User: How does this starting minibinder sit on its target, a ketosteroid isomerase-like protein from Bacteroidota?

Target: MTNKDLILAYFNCYEIGDRNRLQSLLDEDFQFSSPHDPMLTKEDYFRKCWPFHKKASAYHIDTFLEDKNSIFVIYTCTTDNENKFENAEYFQIENAKIKKVRVFYGTLNN

Starting design: GLTEADRGKLEAARQQLKKYYPDNVPLLDSYAAELERGELEIDRLSDKMPPPAGYTVFRAINDWEVENA

In silico complex, binder last:
């Protein structure tokens, strides 16, 4: 499984609601951060972030950049009410698992 | 009408929206009457907000459920 395949599987888990597969893609010491979350453990990530899979209908990867085990993605998410939003996410891969995700929100819209 | 739990969720959503996207608080407040009349479910409130403010509302409600379940 390539690093790109791993990142695509990560987003697919959200699209289909596959929690068990997502847990297997993430390292045991997985760390998550975002503007709302300075740092979440794997357990807190599943409690706070994972529920969003119920709203996420589809992900489209617009930009994929990889340098060794660092991956930077820009994607568009379509939600179940047909709204769309764009994020950037950084992924760090270690031992064929996702070790870290860091989310950056786009420019605020009104 | 709103249950006690739904009032808690609404207040949590308002506080987080005020923190991150205060310009959208009037829009959130404009739905208060619909929520009280049961014309809008609390779990649909995030759908009424533009991104990224919608995500902030979604997270506030979900975090409330996690803390109070």
């Amino acid at each position: 499984m390539t690093n790109k395949d791993l990142i695509l599987a990560y987003f697919n888990c959200y699209e289909i609601g596959d929690r068990n597969r997502l847990q297997s893609l993430l390292d045991e010491d997985f760390q998550f951060s975002s503007p709302h979350d300075p740092m979440l453990t794997k357990e807190d990530y599943f409690r706070k972030c994972w529920p969003f899979h119920k709203k996420a209908s589809a992900y489209h990867i617009d930009t994929f950049l990889e340098d060794k085990n660092s991956i930077f993605v820009i994607y568009t998410c379509t939600t179940d009410n047909e709204n769309k939003f764009e994020n950037a996410e950084y992924f760090q891969i270690e031992n064929a698992k996702i070790k870290k995700v860091r989310v950056f929100y786009g420019t605020l819209n009104n | 009408g709103l249950t006690e739990a739904d009032r808690g969720k609404l207040e949590a959503a308002r506080q987080q929206l005020k923190k991150y996207y205060p310009d959208n608080v009037p829009l959130l407040d404009s739905y208060a009457a619909e929520l009280e009349r049961g014309e809008l479910e609390i779990d649909r409130l995030s759908d009424k907000m533009p991104p990224p403010a919608g995500y902030t509302v979604f997270r506030a409600i979900n975090d409330w459920e996690v803390e109070n379940a």

Expert: Mainly through its fourth helix. Binder Pro51 rests on target Phe85, binder Tyr55 on target Phe52 and Tyr105, and binder Phe58 on target Pro51, Phe52 and Lys55. Binder Arg59 forms a salt bridge with target Asp37, and Asp47 in binder helix 3 forms another with target Lys55. All structures and outcomes here are computed predictions, not assay measurements.

User: With that as the incumbent, what do the binder mutations D47A, T56I and D63E do?

Expert: Predicted affinity is lower. Ala47 cannot keep the salt bridge to target Lys55, and Ile56 lacks the hydroxyl for hydrogen bonding to target His36. Either loss may matter, but the design has no reliable pose, so its new contacts are unknown.

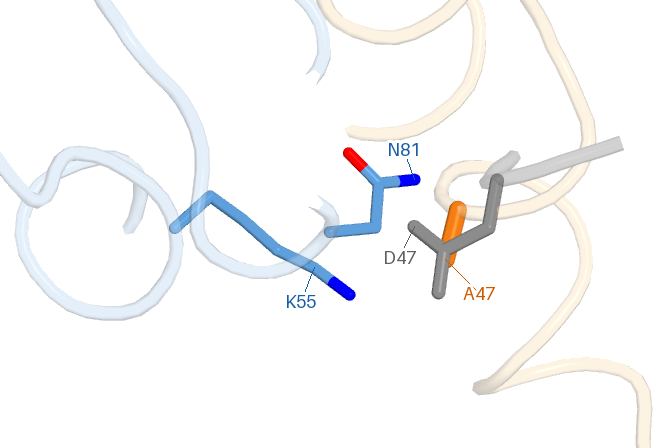
D47A beside target Lys55 and Asn81, with the old side chain gray, the new one orange and target residues blue. The close-ups each come from a single predicted structure, whose polar contacts are dashed; the text follows the consensus of the predictions, so the two can differ.

User: What about Y21L, S46Y and R59Q?

Expert: They also lower predicted affinity, leaving the placement uncertain. Binder Tyr21 and Ser46 only graze the target, so the likelier cause is neutral Gln59, which cannot replace arginine's charge pairing with target Asp37.

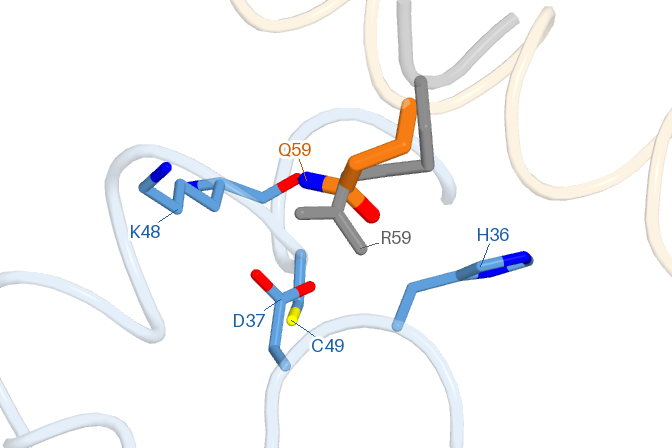
R59Q with target His36, Asp37 and Lys48.

User: And D43N, Y55L and N62Y?

Expert: Affinity is predicted to be lower, with no dependable pose. Leu55 offers target Phe52 and Tyr105 no aromatic ring, and tyrosine may be too bulky where binder Asn62 hydrogen bonds to the backbone of target Arg47 and Lys48.

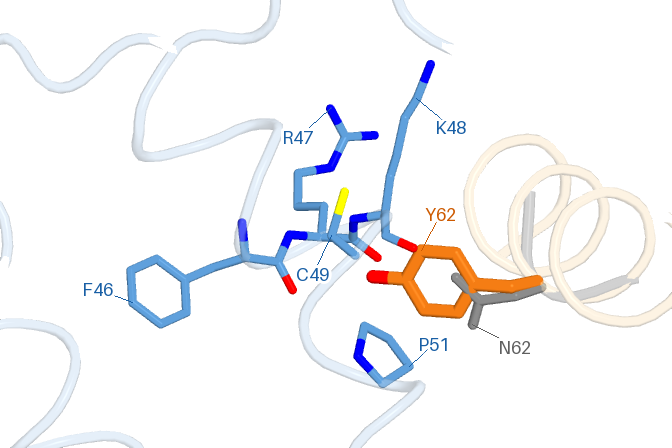
N62Y laid onto the earlier pose, near target Arg47, Lys48 and Pro51.

User: How do Y21F, D43N and Y55R fare?

Expert: This design has lower predicted affinity. Arg55 puts a charge where tyrosine lies against the target's aromatic rings, plausibly a poor exchange, though no clear binding mode emerges to confirm it.

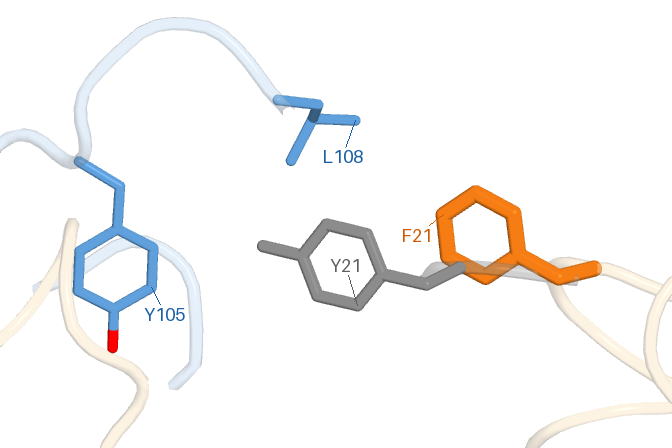
Y21F overlaid on the earlier pose, with target Tyr105 and Leu108.

User: What happens with Y21A, D43N and T56D?

Expert: Modelled affinity is lower, so the starting design remains the incumbent. Ala21 removes a ring that brushes target Tyr105, and Asp56 brings a charge beside target His36 that may be costly to shield from water. With the pose unresolved, both explanations are tentative.

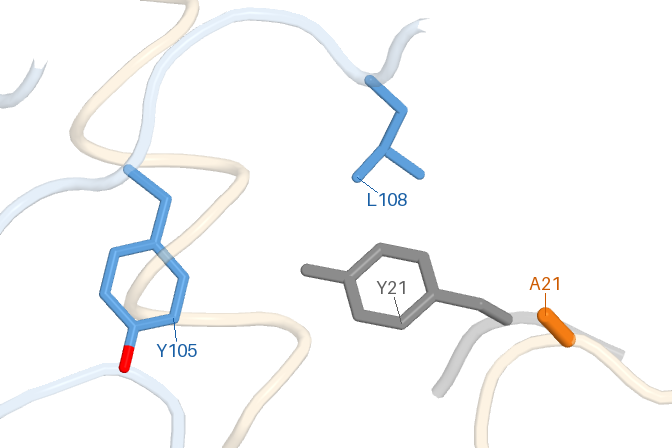
Y21A on the earlier pose, near target Tyr105 and Leu108.

User: What about M49F, T56L and V66D?

Expert: Predicted affinity is higher, and all three carry forward into a new incumbent. In helix 4, Leu56 trades threonine's hydrogen bond for nonpolar contact with target His36, while Asp66 turns valine's packing against target Arg47 into a salt bridge. Phe49, in a loop, makes no consistent contact.

Elsewhere, binder Tyr21 gains a hydrogen bond to target His36, and binder Pro52 settles against target Tyr105. Target Lys48, however, loses its backbone bond to binder Asn62 and lies near the like charge of binder Arg59. The new salt bridge and packing may outweigh those costs, but no mutation is tested alone.

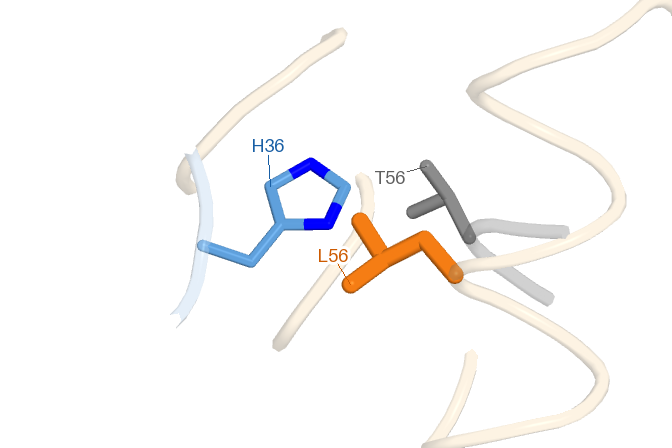
T56L beside target His36.

User: How do D43I, Y55R and N62H compare with this incumbent?

Expert: They give far lower predicted affinity and no trustworthy pose. Binder Tyr55 again gives up its ring against target Phe52, and histidine may not reproduce the bond from binder Asn62 to the backbone of target Arg47.

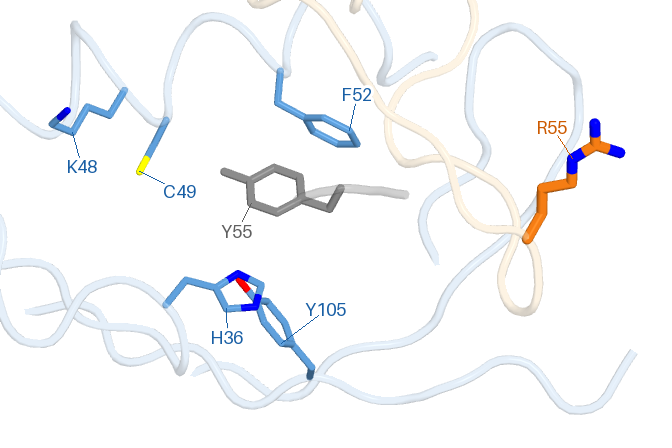
Y55R placed on the earlier pose, with target His36, Phe52 and Tyr105.

User: And S46Y, Y55E and F58Y?

Expert: Expected affinity is much lower. Glu55 sets a carboxylate where tyrosine meets target Phe52, and Tyr58 adds a hydroxyl to a ring nestled among target Pro51, Phe52 and Lys55. Added polarity probably suits this patch poorly, although the new arrangement is uncertain.

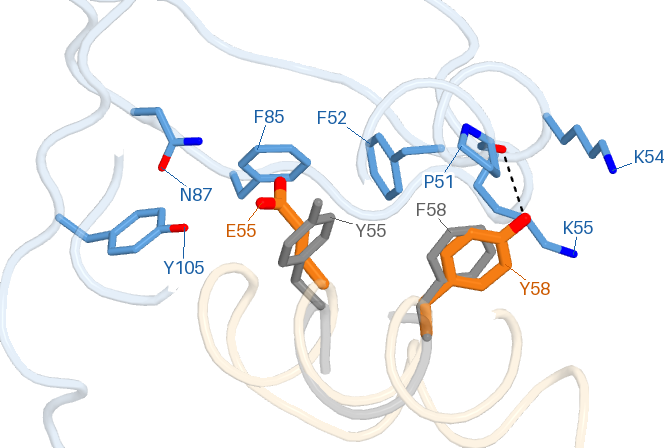
F58Y and Y55E with target Pro51, Phe52, Lys55 and Tyr105.

User: What do N62S, D63R and D66A do?

Expert: They lower predicted affinity sharply, and the binder finds no definite position. In the incumbent, binder Asp63 and Asp66 pair with target Lys48 and Arg47. Reversing one charge and deleting the other likely spoils that match, while Ser62 may be too short to reach the target backbone.

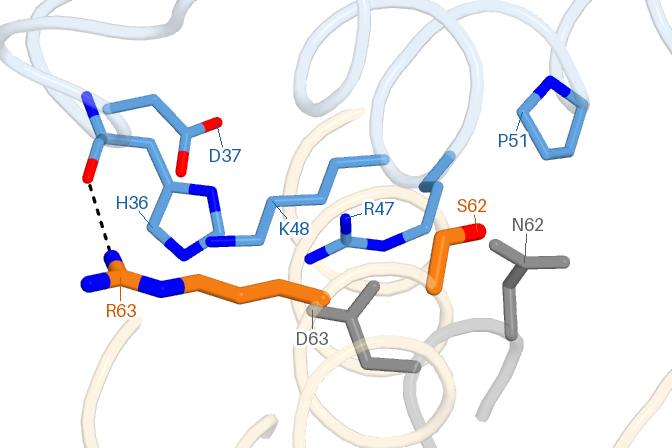
N62S and D63R near target Arg47, Lys48 and Pro51.

User: What about Y21L, R44S and P51F?

Expert: Predicted affinity comes out lower. Binder Phe51 keeps proline's contact with target Phe85 and also reaches target Asn87 and Tyr105. But Leu21 loses the hydrogen bond and packing with target His36, and Ser44 loses the incumbent's salt bridge to target Asp80. Those losses may outweigh the broader contact.

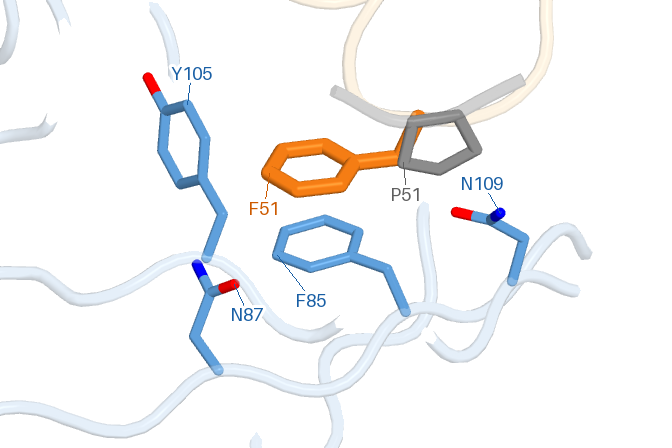
P51F among target Phe85, Asn87, Tyr105 and Asn109.

User: How do A5S, Y20H and P52R fare?

Expert: Predicted affinity is far higher, and the design becomes the incumbent with all three mutations. Where Pro52, early in helix 4, simply leans on target Tyr105, Arg52 lies against target Phe85, Tyr105 and Asn110. It also hydrogen bonds to target Asn87 and Asn110 and to the backbone of target Glu86 and Gly106. Arginine's long stem and flat, donor-rich tip suit such a mix of rings and oxygen acceptors.

That makes Arg52 the likely contributor, though it is not isolated. In helix 1, Ser5 has no stable target contact and His20 only skims target His36, which also loses its hydrogen bond to binder Tyr21.

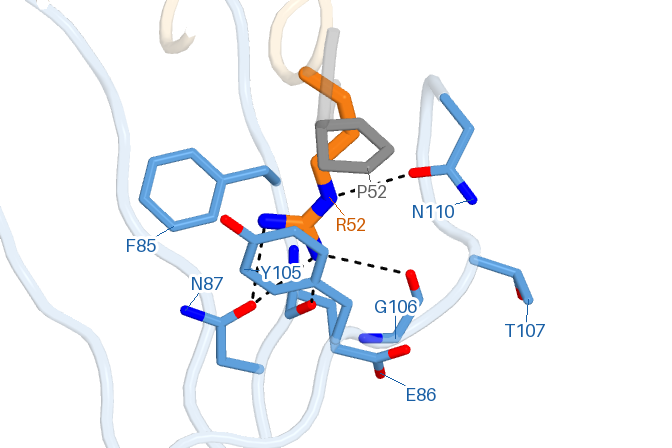
P52R with target Phe85, Glu86, Asn87, Tyr105, Gly106 and Asn110.

User: What happens with R52W, F58E and R59N?

Expert: Computed affinity is far lower, without a credible pose. Trp52 cannot duplicate arginine's hydrogen bonds, Glu58 replaces a well-packed ring with a charge, and Asn59 cannot form the salt bridge to target Asp37. Any of these could be responsible.

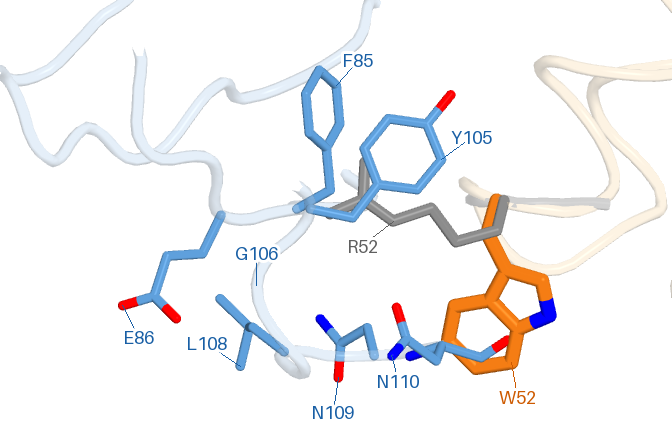
R52W laid onto the earlier pose, near target Phe85, Tyr105 and Asn110.

User: And R44P, L56F and R59G?

Expert: These leave predicted affinity much lower. The arginines that pair with target Asp80 and Asp37 both disappear, and proline and glycine may destabilize helices 3 and 4. The placement is too uncertain to show whether Phe56 fits against target His36.

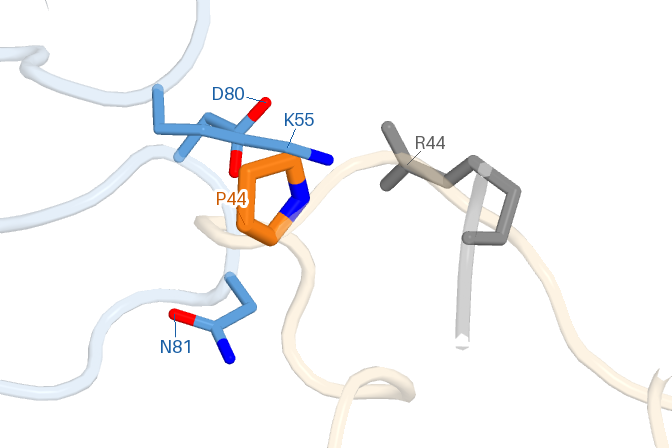
R44P on the earlier pose, beside target Lys55, Asp80 and Asn81.

User: What about S46Q, P51R and R52L?

Expert: Affinity is predicted to be far lower, and the binding mode is unclear. Leu52 has no side-chain hydrogen bond donors, and Arg51 replaces the proline resting on target Phe85. In this combination, an arginine one position earlier does not appear to substitute for Arg52.

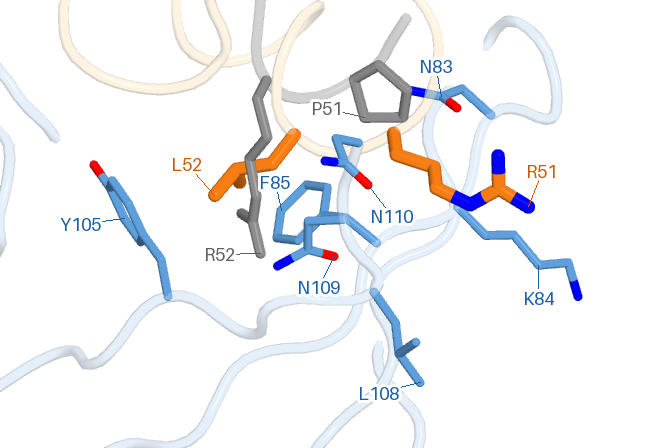
R52L and P51R with target Asn83, Phe85, Tyr105 and Asn110.

User: How do F49Y, R52E and D63E do?

Expert: The design has much lower modelled affinity and no settled pose. Binder Phe49 and Asp63 make only glancing contact in the incumbent, so suspicion falls on Glu52, which offers acceptors where the target's backbone oxygens need donors.

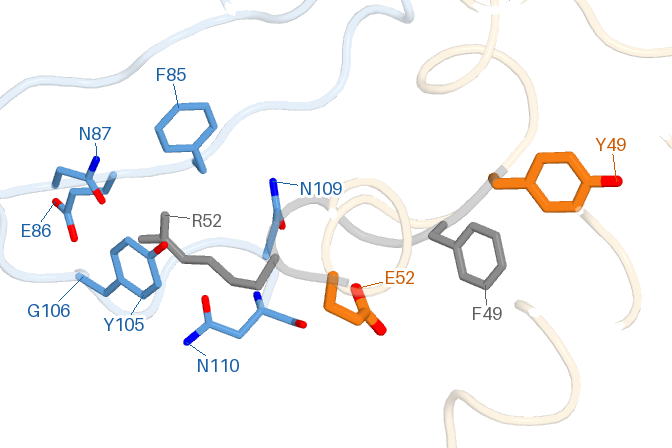
R52E and F49Y overlaid on the earlier pose, with target Phe85, Glu86 and Gly106.

User: What do R44I, R52D and R59M give?

Expert: Far lower predicted affinity. Ile44 and Met59 cannot form salt bridges with target Asp80 and Asp37, and Asp52 has neither arginine's reach nor its donors. These are plausible causes, but there is no reliable complex to inspect.

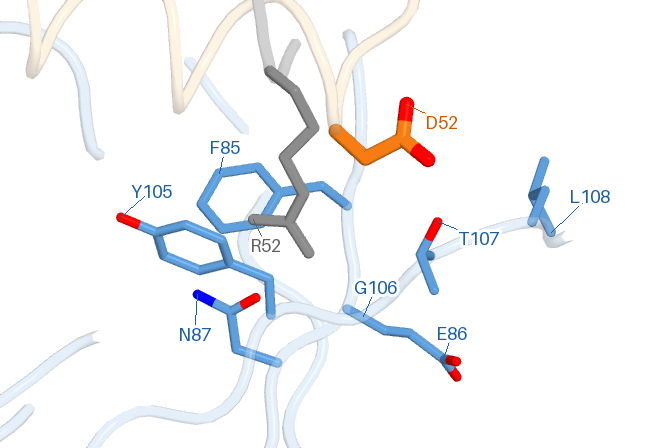
R52D near target Phe85, Glu86, Asn87 and Tyr105.

User: And R44N, R59I and N62F?

Expert: Expected affinity is again far lower, with the pose in doubt. The same salt bridges lose their arginines, and the Phe62 ring cannot replace asparagine's bond to the backbone of target Arg47. Arg52 is still present, so it apparently cannot hold the interface alone.

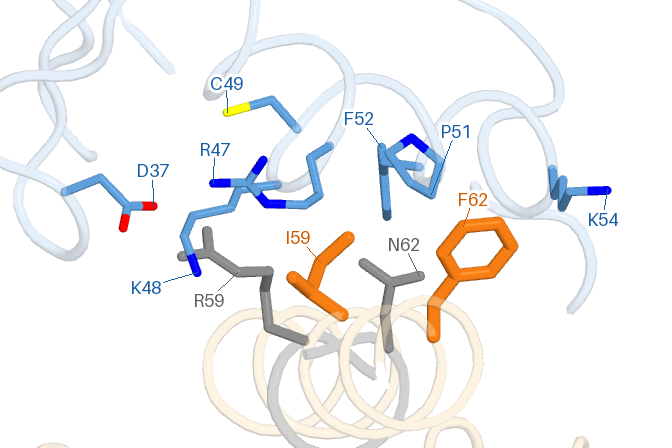
R59I and N62F with target Asp37, Arg47, Lys48 and Pro51.

User: What about F49M, R52P and D66V?

Expert: Restoring these starting residues makes predicted affinity much lower. Pro52 retains only the contact with target Tyr105, Val66 merely brushes target Arg47, and Met49 has no lasting contact. Binder Arg59 gains a bond to the backbone of target Lys48, seemingly too little to offset the lost Arg52 network and Asp66 salt bridge.

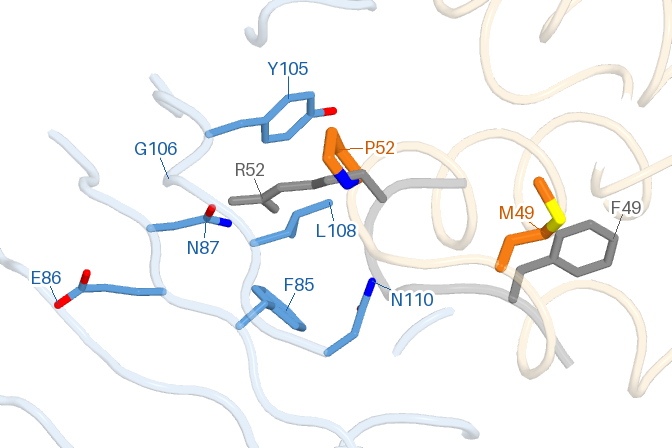
R52P and F49M with target Phe85, Asn87, Tyr105 and Asn110.

User: How do R52H, L56H and R59N fare?

Expert: Predicted affinity is far lower, so the incumbent stands. His52 is probably too short to span arginine's partners, His56 puts a polar ring where leucine meets target His36, and Asn59 lacks the charge to pair with target Asp37. No firm pose shows what replaces those contacts.

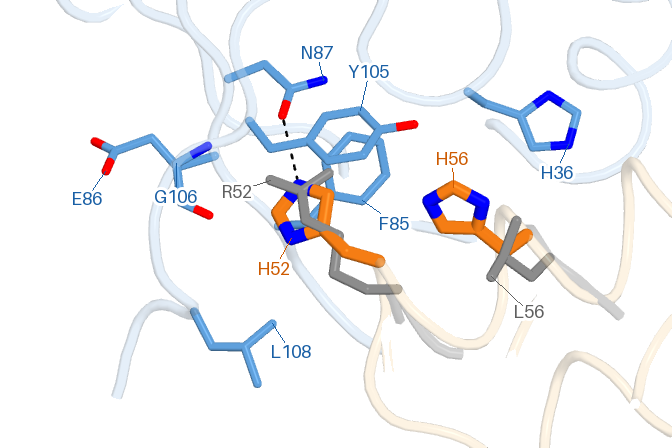
R52H and L56H laid onto the earlier pose, near target His36, Phe85 and Tyr105.

User: Which design is best overall?

Expert: The one carrying A5S, Y20H, M49F, P52R, T56L and V66D. Its predicted affinity is far higher than the starting design's, and its interface is modelled with confidence.

Final design: GLTESDRGKLEAARQQLKKHYPDNVPLLDSYAAELERGELEIDRLSDKFPPRAGYLVFRAINDWEDENA

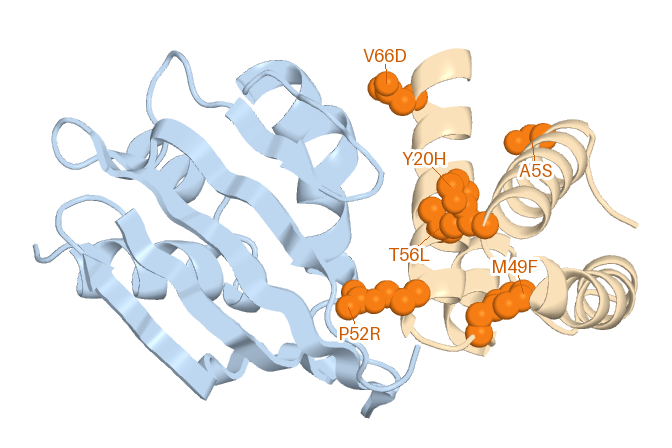
The whole final complex, with the target pale blue, the binder pale orange and side chains that differ from the start as orange spheres.

User: What does this target want from a binder?

Expert: The predictions favor a fourth helix that combines packing with well-placed polar groups. They prefer arginine at binder position 52, lying against target Phe85 and Tyr105 while hydrogen bonding to nearby backbone and asparagines. Packing also comes from binder Pro51 on target Phe85, aromatic binder Tyr55 and Phe58 around target Phe52, and nonpolar binder Leu56 on target His36.

Around that patch, they favor complementary charges: binder Arg44 and Arg59 for target Asp80 and Asp37, and binder Asp47 and Asp66 for target Lys55 and Arg47. Binder Asn62 supplies a compact amide for the target backbone.

They disfavor designs that replace Arg52 or Asn62, put charges at binder positions 55 or 58, or strip away the salt bridges. Because the mutations always come in groups, each single-position preference remains an inference.